Nanobody design against an anti-sigma factor antagonist

The nanobody covers a patch of the anti-sigma factor antagonist where a helix meets neighboring loops. The helix presents a tryptophan, an arginine and several nonpolar side chains, while the loops carry phenylalanines among acidic aspartates. Every structure and every effect on binding described here is computed, not measured.

Target sequence: MCVHETNATSGQRQNHSTPEKLPAPCRQARSYLARGSTVVELHGTIDLSTIPEIQLHTDAATARPGVCVVVDLRPVDFFDCSTLGLLCRTRRRALERGGHLILVCAHPWHLRILQAAGVGTLFAPLATVEDALQNGH

Starting nanobody: EVQLVESGGGLVQPGRSLTLSCAASGFTFSSKVMGWYRQAPGKQRELVAAIYDDATYYADSVKGRFTISRDNAKNSIYLQMNSLRPEDTALYYCAAGNIFSLRRPDYWGQGTQVTVSS

Predicted starting complex, target first:
């Protein structure tokens, strides 16, 4: 369980709101900086029980004005409607702060979930993080 | 009334093949996600494979050995099971639902037994 104090050491630096501190990785999520974007990489099964831990990552990635956030679903095995709610929340947070969200999703099954939910055009997912970093600038 | 009827189970030797069939009625077949699930003795039911339109999903334990397919004209799905192993022994269920509820399908068949044993 990612929320259960996997990183108890204080590593937080909050001087001059630079986005230098990202949440510690958990089983379902890790965040990293790449070419001026924050990439949130999701893993495994994503459902209502894991959303709170993942939301720590996506909220941190959208905390600053003007940020580009890449959400990478390629390592996800399985997700449901709760993931769609998370993605929509993350996109809204980015837009409200003058930034944007790029979704990376290549698995045909996951692309069909996005299409069936009516958000395929909204997210317009790219096949790789490399493409997202090139097109997110 | 929704009905899902599985067939094609049986006793086979390791390394052999079986094809399971599931005939569906009582709902708009082409609009549903169809899937195969299995439950081994003493274990929880698990998703084996699913199909929606022409997109497919497979559990890691069966990738490369099992193939799901559908025939909308016959309201049927199939599971081709190759290179069967003793750990594939289970009661296999056909199920139907929407793409958001694969963990809890809306409808289930009664199951067909597959036993892989020498």

Residues are numbered sequentially along each chain, without an antibody numbering scheme. At the start, the binder's CDR1 and CDR2 loops gather around target W109 and R112, and CDR3 stretches from that helix to target F78 and D47. Each variant is made from, and compared with, the best design so far, called the parent.

1. What happens when the binder takes Y52F in CDR2 and R103D in CDR3? The pair is predicted to weaken binding. In the parent, Y52 lies against target W109 and R112, while R103 touches target F78 and forms a salt bridge with D47. The swaps remove a hydroxyl and reverse a charge near that aspartate. Either could matter, but the variant has no reliable modelled placement, and the parent stays.

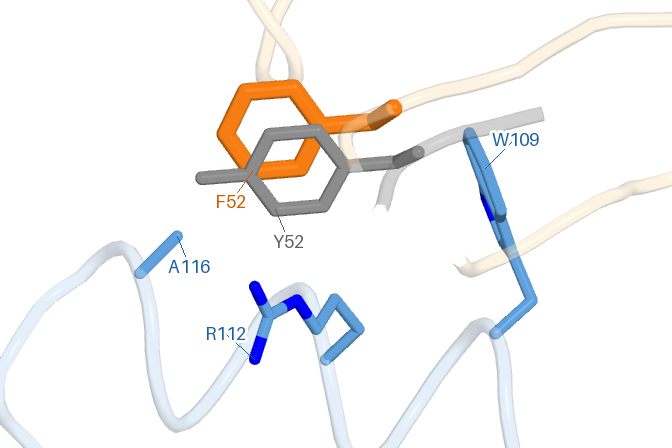
Y52F beside target W109, R112 and A116, with the old side chain gray, the new one orange and target residues blue. Throughout, dashed lines are the polar contacts of just the one model drawn; the text counts only contacts that most of the models share.

2. How do I99V and F100I fare together in CDR3? Predicted affinity is lower, and both are dropped. Binder I99 contacts target W109, R112 and I113, and F100 covers target C81, L84, I113, A116 and A117. The smaller replacements may fill this largely nonpolar surface less well, though their positions are too uncertain to check.

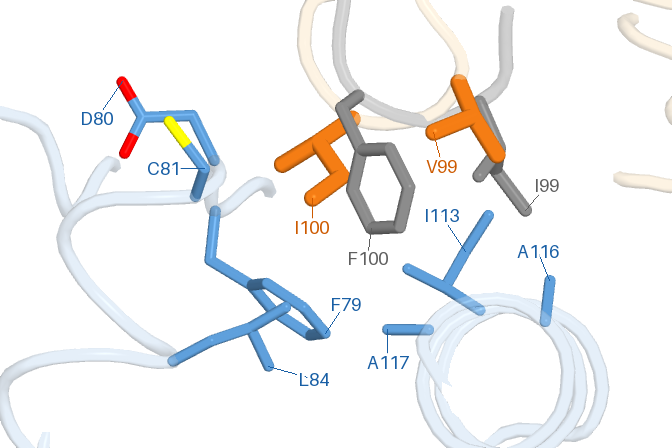
I99V and F100I near target C81, L84, I113, A116 and A117.

3. What about I99Y and F100L at the same binder positions? This variant is less likely to bind, by the model, and is set aside. Tyrosine adds a bulky ring where isoleucine meets the target helix, and leucine removes the ring next door. With no dependable complex to inspect, neither swap can be singled out.

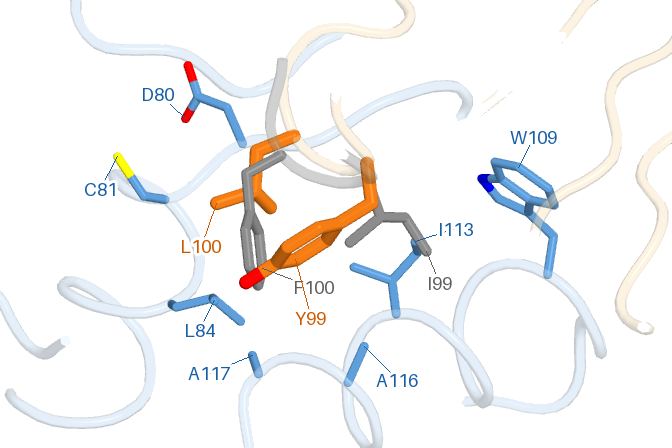
I99Y and F100L near target C81, L84, W109, I113 and A116.

4. What does R103Y do alone? It is predicted to be damaging, so arginine stays. The swap replaces a flexible binder side chain, which reaches target D47 and F78, with a rigid aromatic ring. That shape may suit these loops poorly, but the model cannot place the variant well enough to show new contacts.

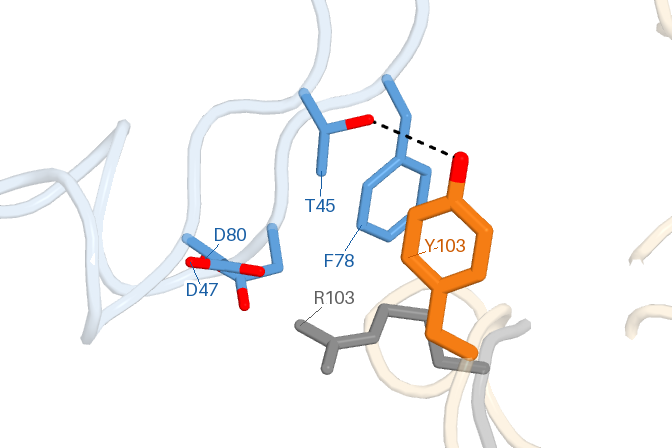
R103Y beside target T45, D47, F78 and D80.

5. How does the binder respond to V33A in CDR1 with Y57N in CDR2? The pair is predicted to strengthen binding, and this variant becomes the parent. A33 gives up valine's contact with target W109. Y57 touches only W109, whereas N57 also meets target F78 and H107 and hydrogen-bonds to H107, H110 and the D77 backbone. Elsewhere, binder L47 replaces L102 against target F78, and binder F100 gains a backbone hydrogen bond to target C81. Smaller side chains may let the binder settle closer, though the swaps share the credit.

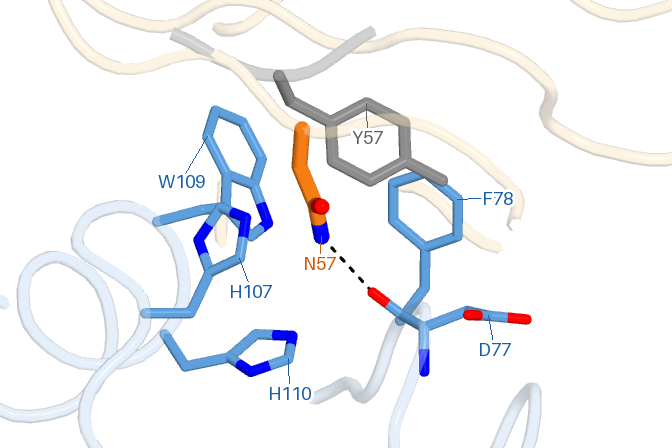
Y57N among target D77, F78, H107, W109 and H110.

6. What is the effect of I99Q in CDR3? Predicted affinity is far lower, and the swap is discarded. The parent's I99 rests against target W109 and I113, while the variant finds no trustworthy pose. Glutamine probably brings its polar amide into a nonpolar spot with little to replace its bonds to water.

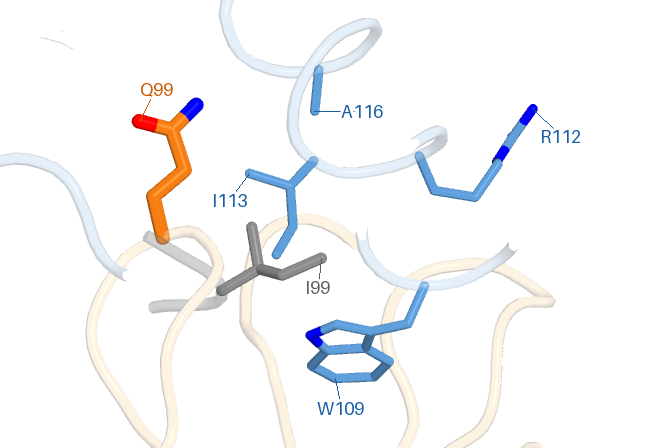
I99Q beside target W109, R112, I113 and A116.

7. How does N57L in CDR2 compare? It is predicted to be tolerated, with no clear gain, so N57 stays. Leucine loses asparagine's hydrogen bonds and touches only target W109. Other contacts shift: binder L102 and R103 meet target F78 as binder L47 leaves it. This rearrangement may compensate, which suggests that the hydrogen bonds at position 57 are not indispensable.

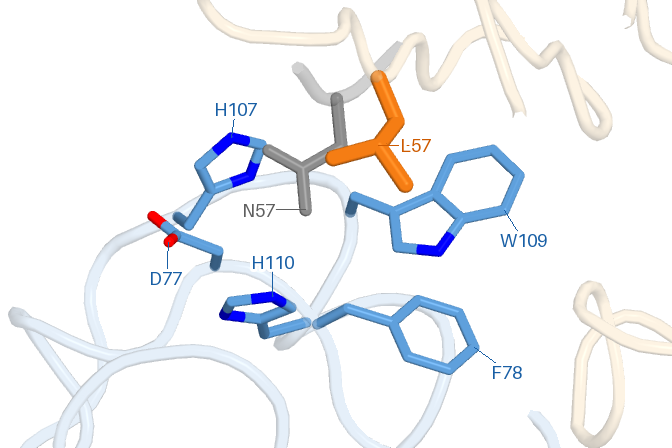
N57L among target D77, F78, H107, W109 and H110.

8. What follows from L102D in CDR3? It is predicted to weaken binding greatly, and leucine is kept. Binder L102 is one of several side chains around target W109. No credible pose emerges with aspartate, likely because a charged group is costly to bury against the tryptophan ring.

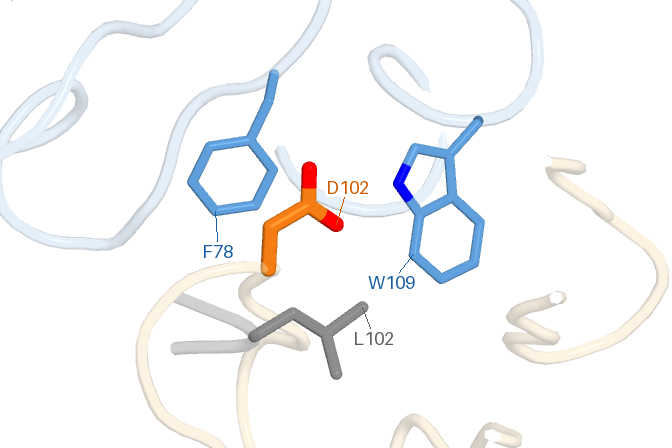
L102D near target F78 and W109.

9. What does T56Q do in CDR2? Predicted affinity is about the same, and the parent stands. Both threonine and glutamine only graze target H107 and W109. This binder position seems peripheral enough that exchanging one neutral polar side chain for another matters little.

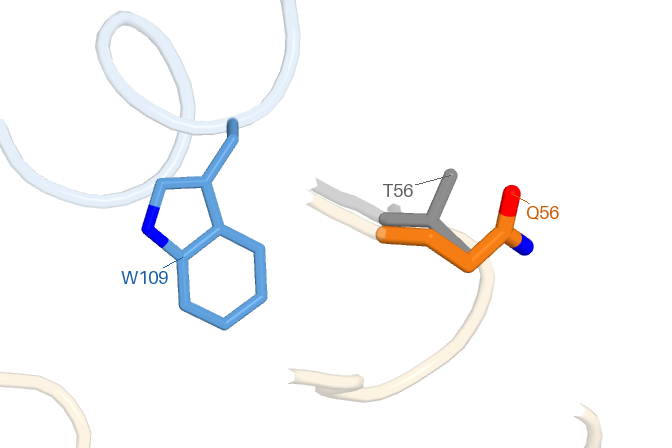
T56Q near target W109.

10. How do Y52E and A55V work together in CDR2? They are predicted to be advantageous, and both carry forward. Binder E52 keeps tyrosine's contact with target W109 and forms a salt bridge with R112, while binder D54 loses its own bridge to that arginine. V55 extends alanine's W109 contact to target P108 and R112, and binder A50 gains target F78. Charge pairing and fuller nonpolar contact could both help, but neither is tested alone.

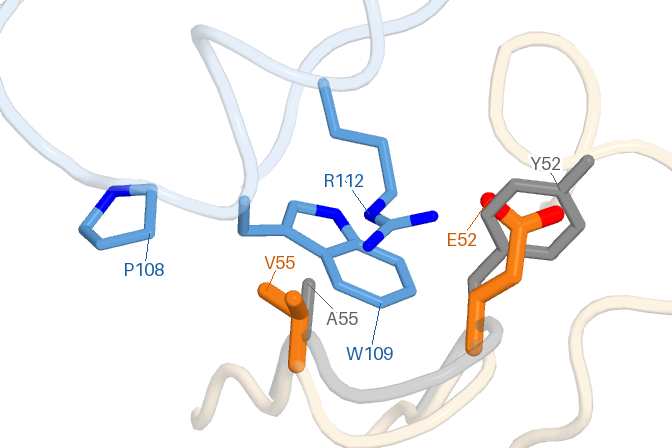
Y52E and A55V beside target P108, W109 and R112.

11. What comes of T56A in CDR2 with S101I in CDR3? By the model, this variant is much less likely to bind, and it is dropped. Binder T56 only brushes target H107 and W109, as S101 does target D80 and C81. These faint contacts do not explain so large a loss, and the variant's placement is too uncertain to help.

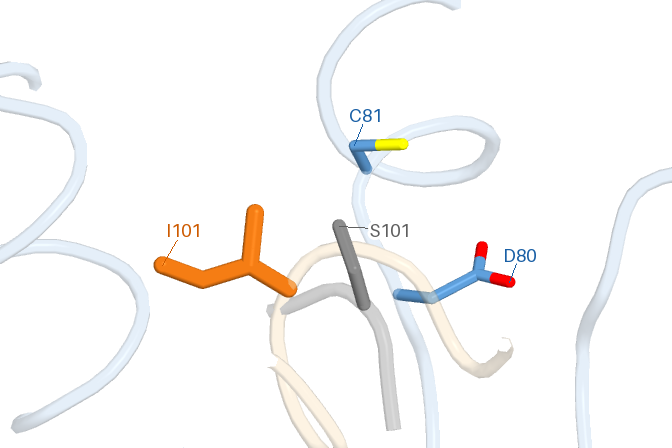
S101I near target D80 and C81, with the variant laid onto the parent's pose.

12. What does F100L do by itself in CDR3? Predicted affinity is higher, making this the new parent. Leucine keeps target I113 and A116 and adds A117, while giving up L84 and the backbone hydrogen bond to C81. It may fit the helix face better than the ring does. Variant 3 includes the same swap, which casts suspicion on I99Y there, although the parents differ.

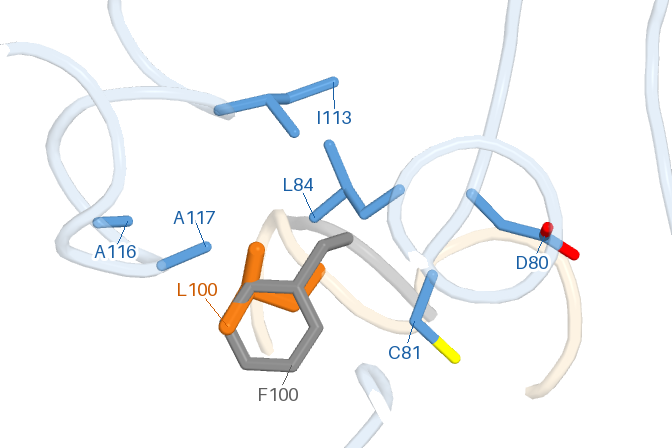
F100L among target C81, L84, I113, A116 and A117.

13. How does the design fare with V55F in CDR2 and L100V in CDR3? The combination is predicted to weaken binding and is not kept. Binder F55 touches the same target residues as valine: P108, W109 and R112. V100 regains the backbone hydrogen bond to target C81 and keeps A116, but loses I113 and A117. Shorter reach at 100 is a plausible cause, though extra bulk at 55 may contribute.

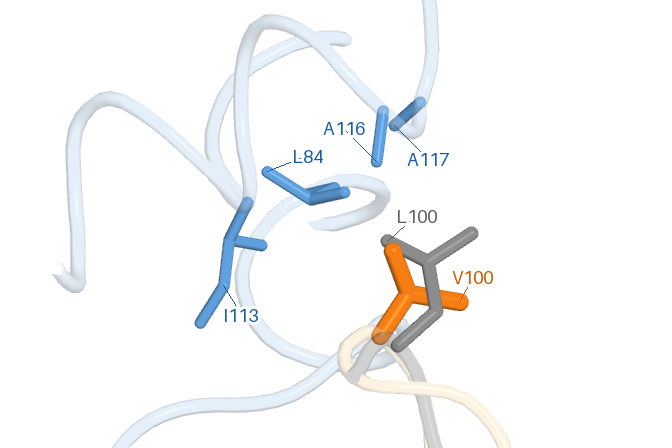
L100V beside target L84, I113, A116 and A117.

14. What results from I51Y in CDR2 plus R103H in CDR3? They are predicted to be severely damaging, so the parent remains. Binder I51 scarcely reaches target W109, whereas R103 lies along target T45, D47 and D80 and pairs with the charge of D47. The variant cannot be placed with confidence. Histidine may fit those loops poorly, or tyrosine may disturb CDR2 itself.

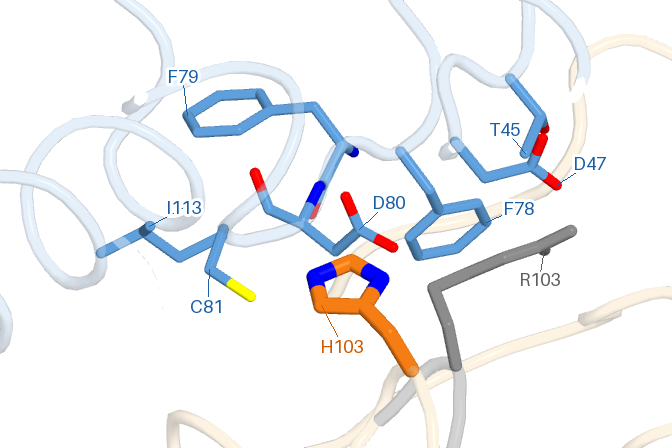
R103H near target T45, D47, F78 and D80, with the variant laid onto the parent's pose.

15. What happens with R103L in CDR3? It is predicted to strengthen binding and joins the parent. Leucine gives up the salt bridge to target D47, keeps T45 and D80, and adds F78 and F79. Nonpolar contact with the phenylalanines apparently outweighs the lost charge pair. Given the tyrosine result in variant 4, shape probably matters as well.

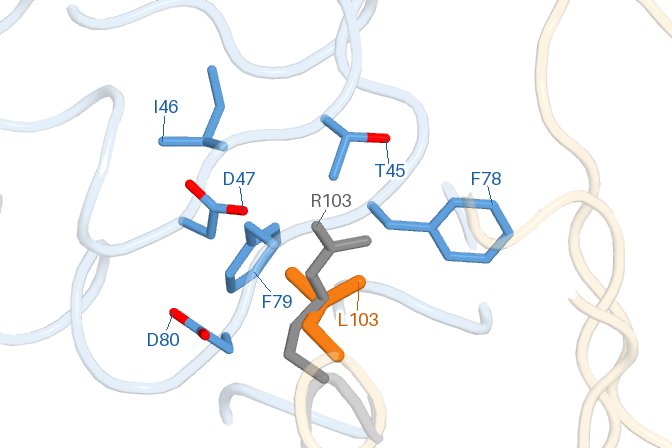
R103L among target T45, D47, F78, F79 and D80.

16. How do L100V and L103H combine in CDR3? Predicted affinity is lower, and both leucines stay. This time binder V100 retains target I113, A116 and A117 and adds the backbone hydrogen bond to C81. H103 hydrogen-bonds to target D80 but loses T45, F78 and F79. Those losses point toward position 103, although the paired swaps leave the cause open.

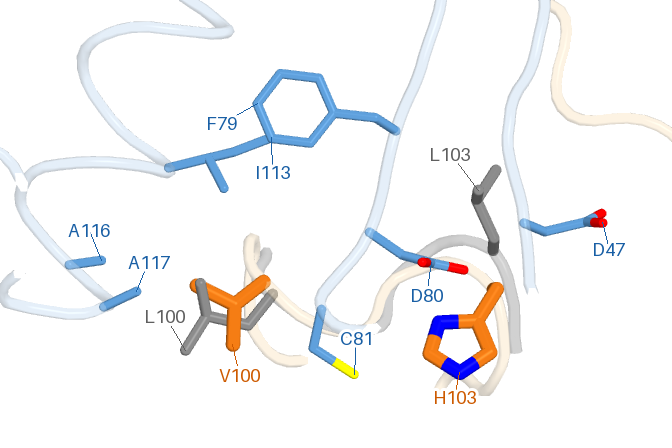
L100V and L103H near target F79, D80, C81, I113, A116 and A117.

17. What does N57D do in CDR2? The model makes this variant far less likely to bind, so asparagine stays. Aspartate keeps target W109 and the hydrogen bond to H107, but loses F78 and the bond to the D77 backbone. Binder A50 also leaves target F78. Since leucine is tolerated here in an earlier parent, lost hydrogen bonds seem an incomplete explanation. A partly buried negative charge near target D77 is the likelier problem.

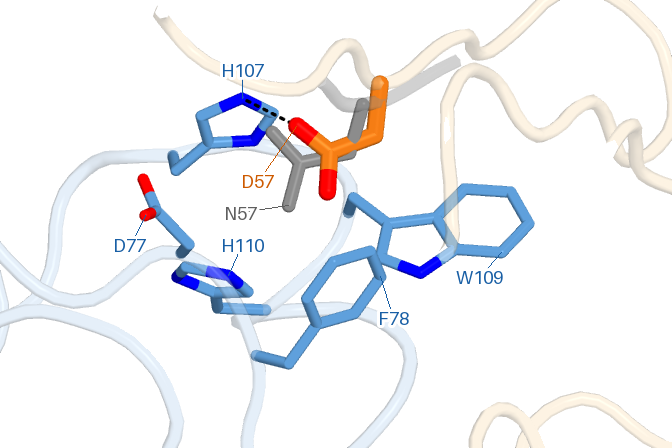
N57D among target D77, F78, H107, W109 and H110.

18. What if V55A and N57Y restore the starting residues at these CDR2 positions? Predicted affinity is much lower, and neither swap is kept. Binder A55 loses target P108. Y57 still meets target F78 and W109 and bonds to the D77 backbone, but loses H107. Binder A50 also loses target F78, and binder D60 its backbone hydrogen bond to target D77. The large ring may hold the surfaces apart, though the smaller residue at 55 could share the blame.

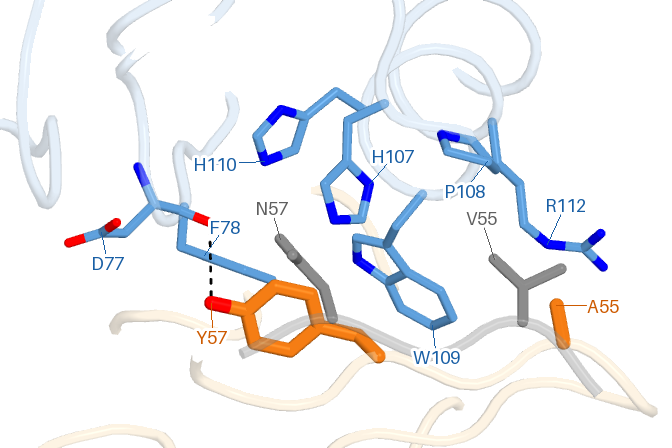
V55A and N57Y near target D77, F78, H107, P108, W109 and R112.

The best design overall is variant 15, which carries V33A, Y52E, A55V, Y57N, F100L and R103L. Its predicted affinity is far higher than that of the starting nanobody, and its interface is modelled with confidence.

Final nanobody: EVQLVESGGGLVQPGRSLTLSCAASGFTFSSKAMGWYRQAPGKQRELVAAIEDDVTNYADSVKGRFTISRDNAKNSIYLQMNSLRPEDTALYYCAAGNILSLLRPDYWGQGTQVTVSS

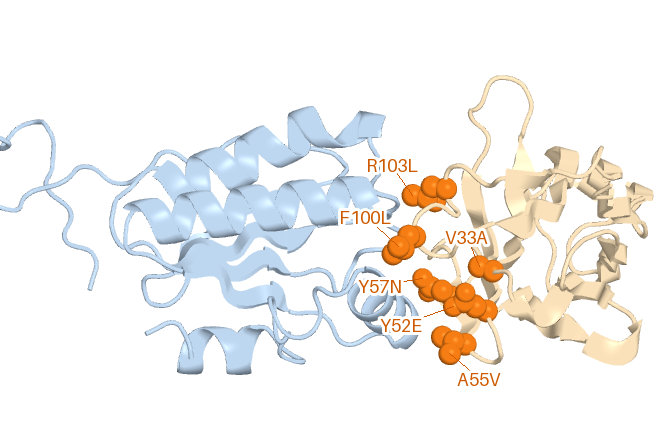
The whole final complex, with the target pale blue, the binder pale orange and side chains that differ from the start as orange spheres.

The predictions favor a binder that surrounds target W109 and covers the nearby nonpolar surface with medium-sized aliphatic side chains. In CDR3, that means I99 and L102 against target W109, L100 against target I113, A116 and A117, and L103 against target F78 and F79. Single swaps support each of these choices, and those at 100 and 103 show that a design can improve in the model while losing a hydrogen bond or a salt bridge.

In CDR2, the predictions favor an acidic residue at 52 facing target R112 together with valine at 55 beside target P108, a gain seen only as a pair. Binder position 57 does best with a neutral side chain of moderate size, either asparagine or, in the parent where it is tried, leucine. Position 56 accepts threonine or glutamine.

By the model, the clearest things to avoid in the binder are negative charge at 57 or 102, a polar amide at 99 and tyrosine at 103. Tyrosine at 57, valine at 100, histidine at 103 and added bulk at 51 or 101 also look unfavorable, although that evidence comes only from paired swaps.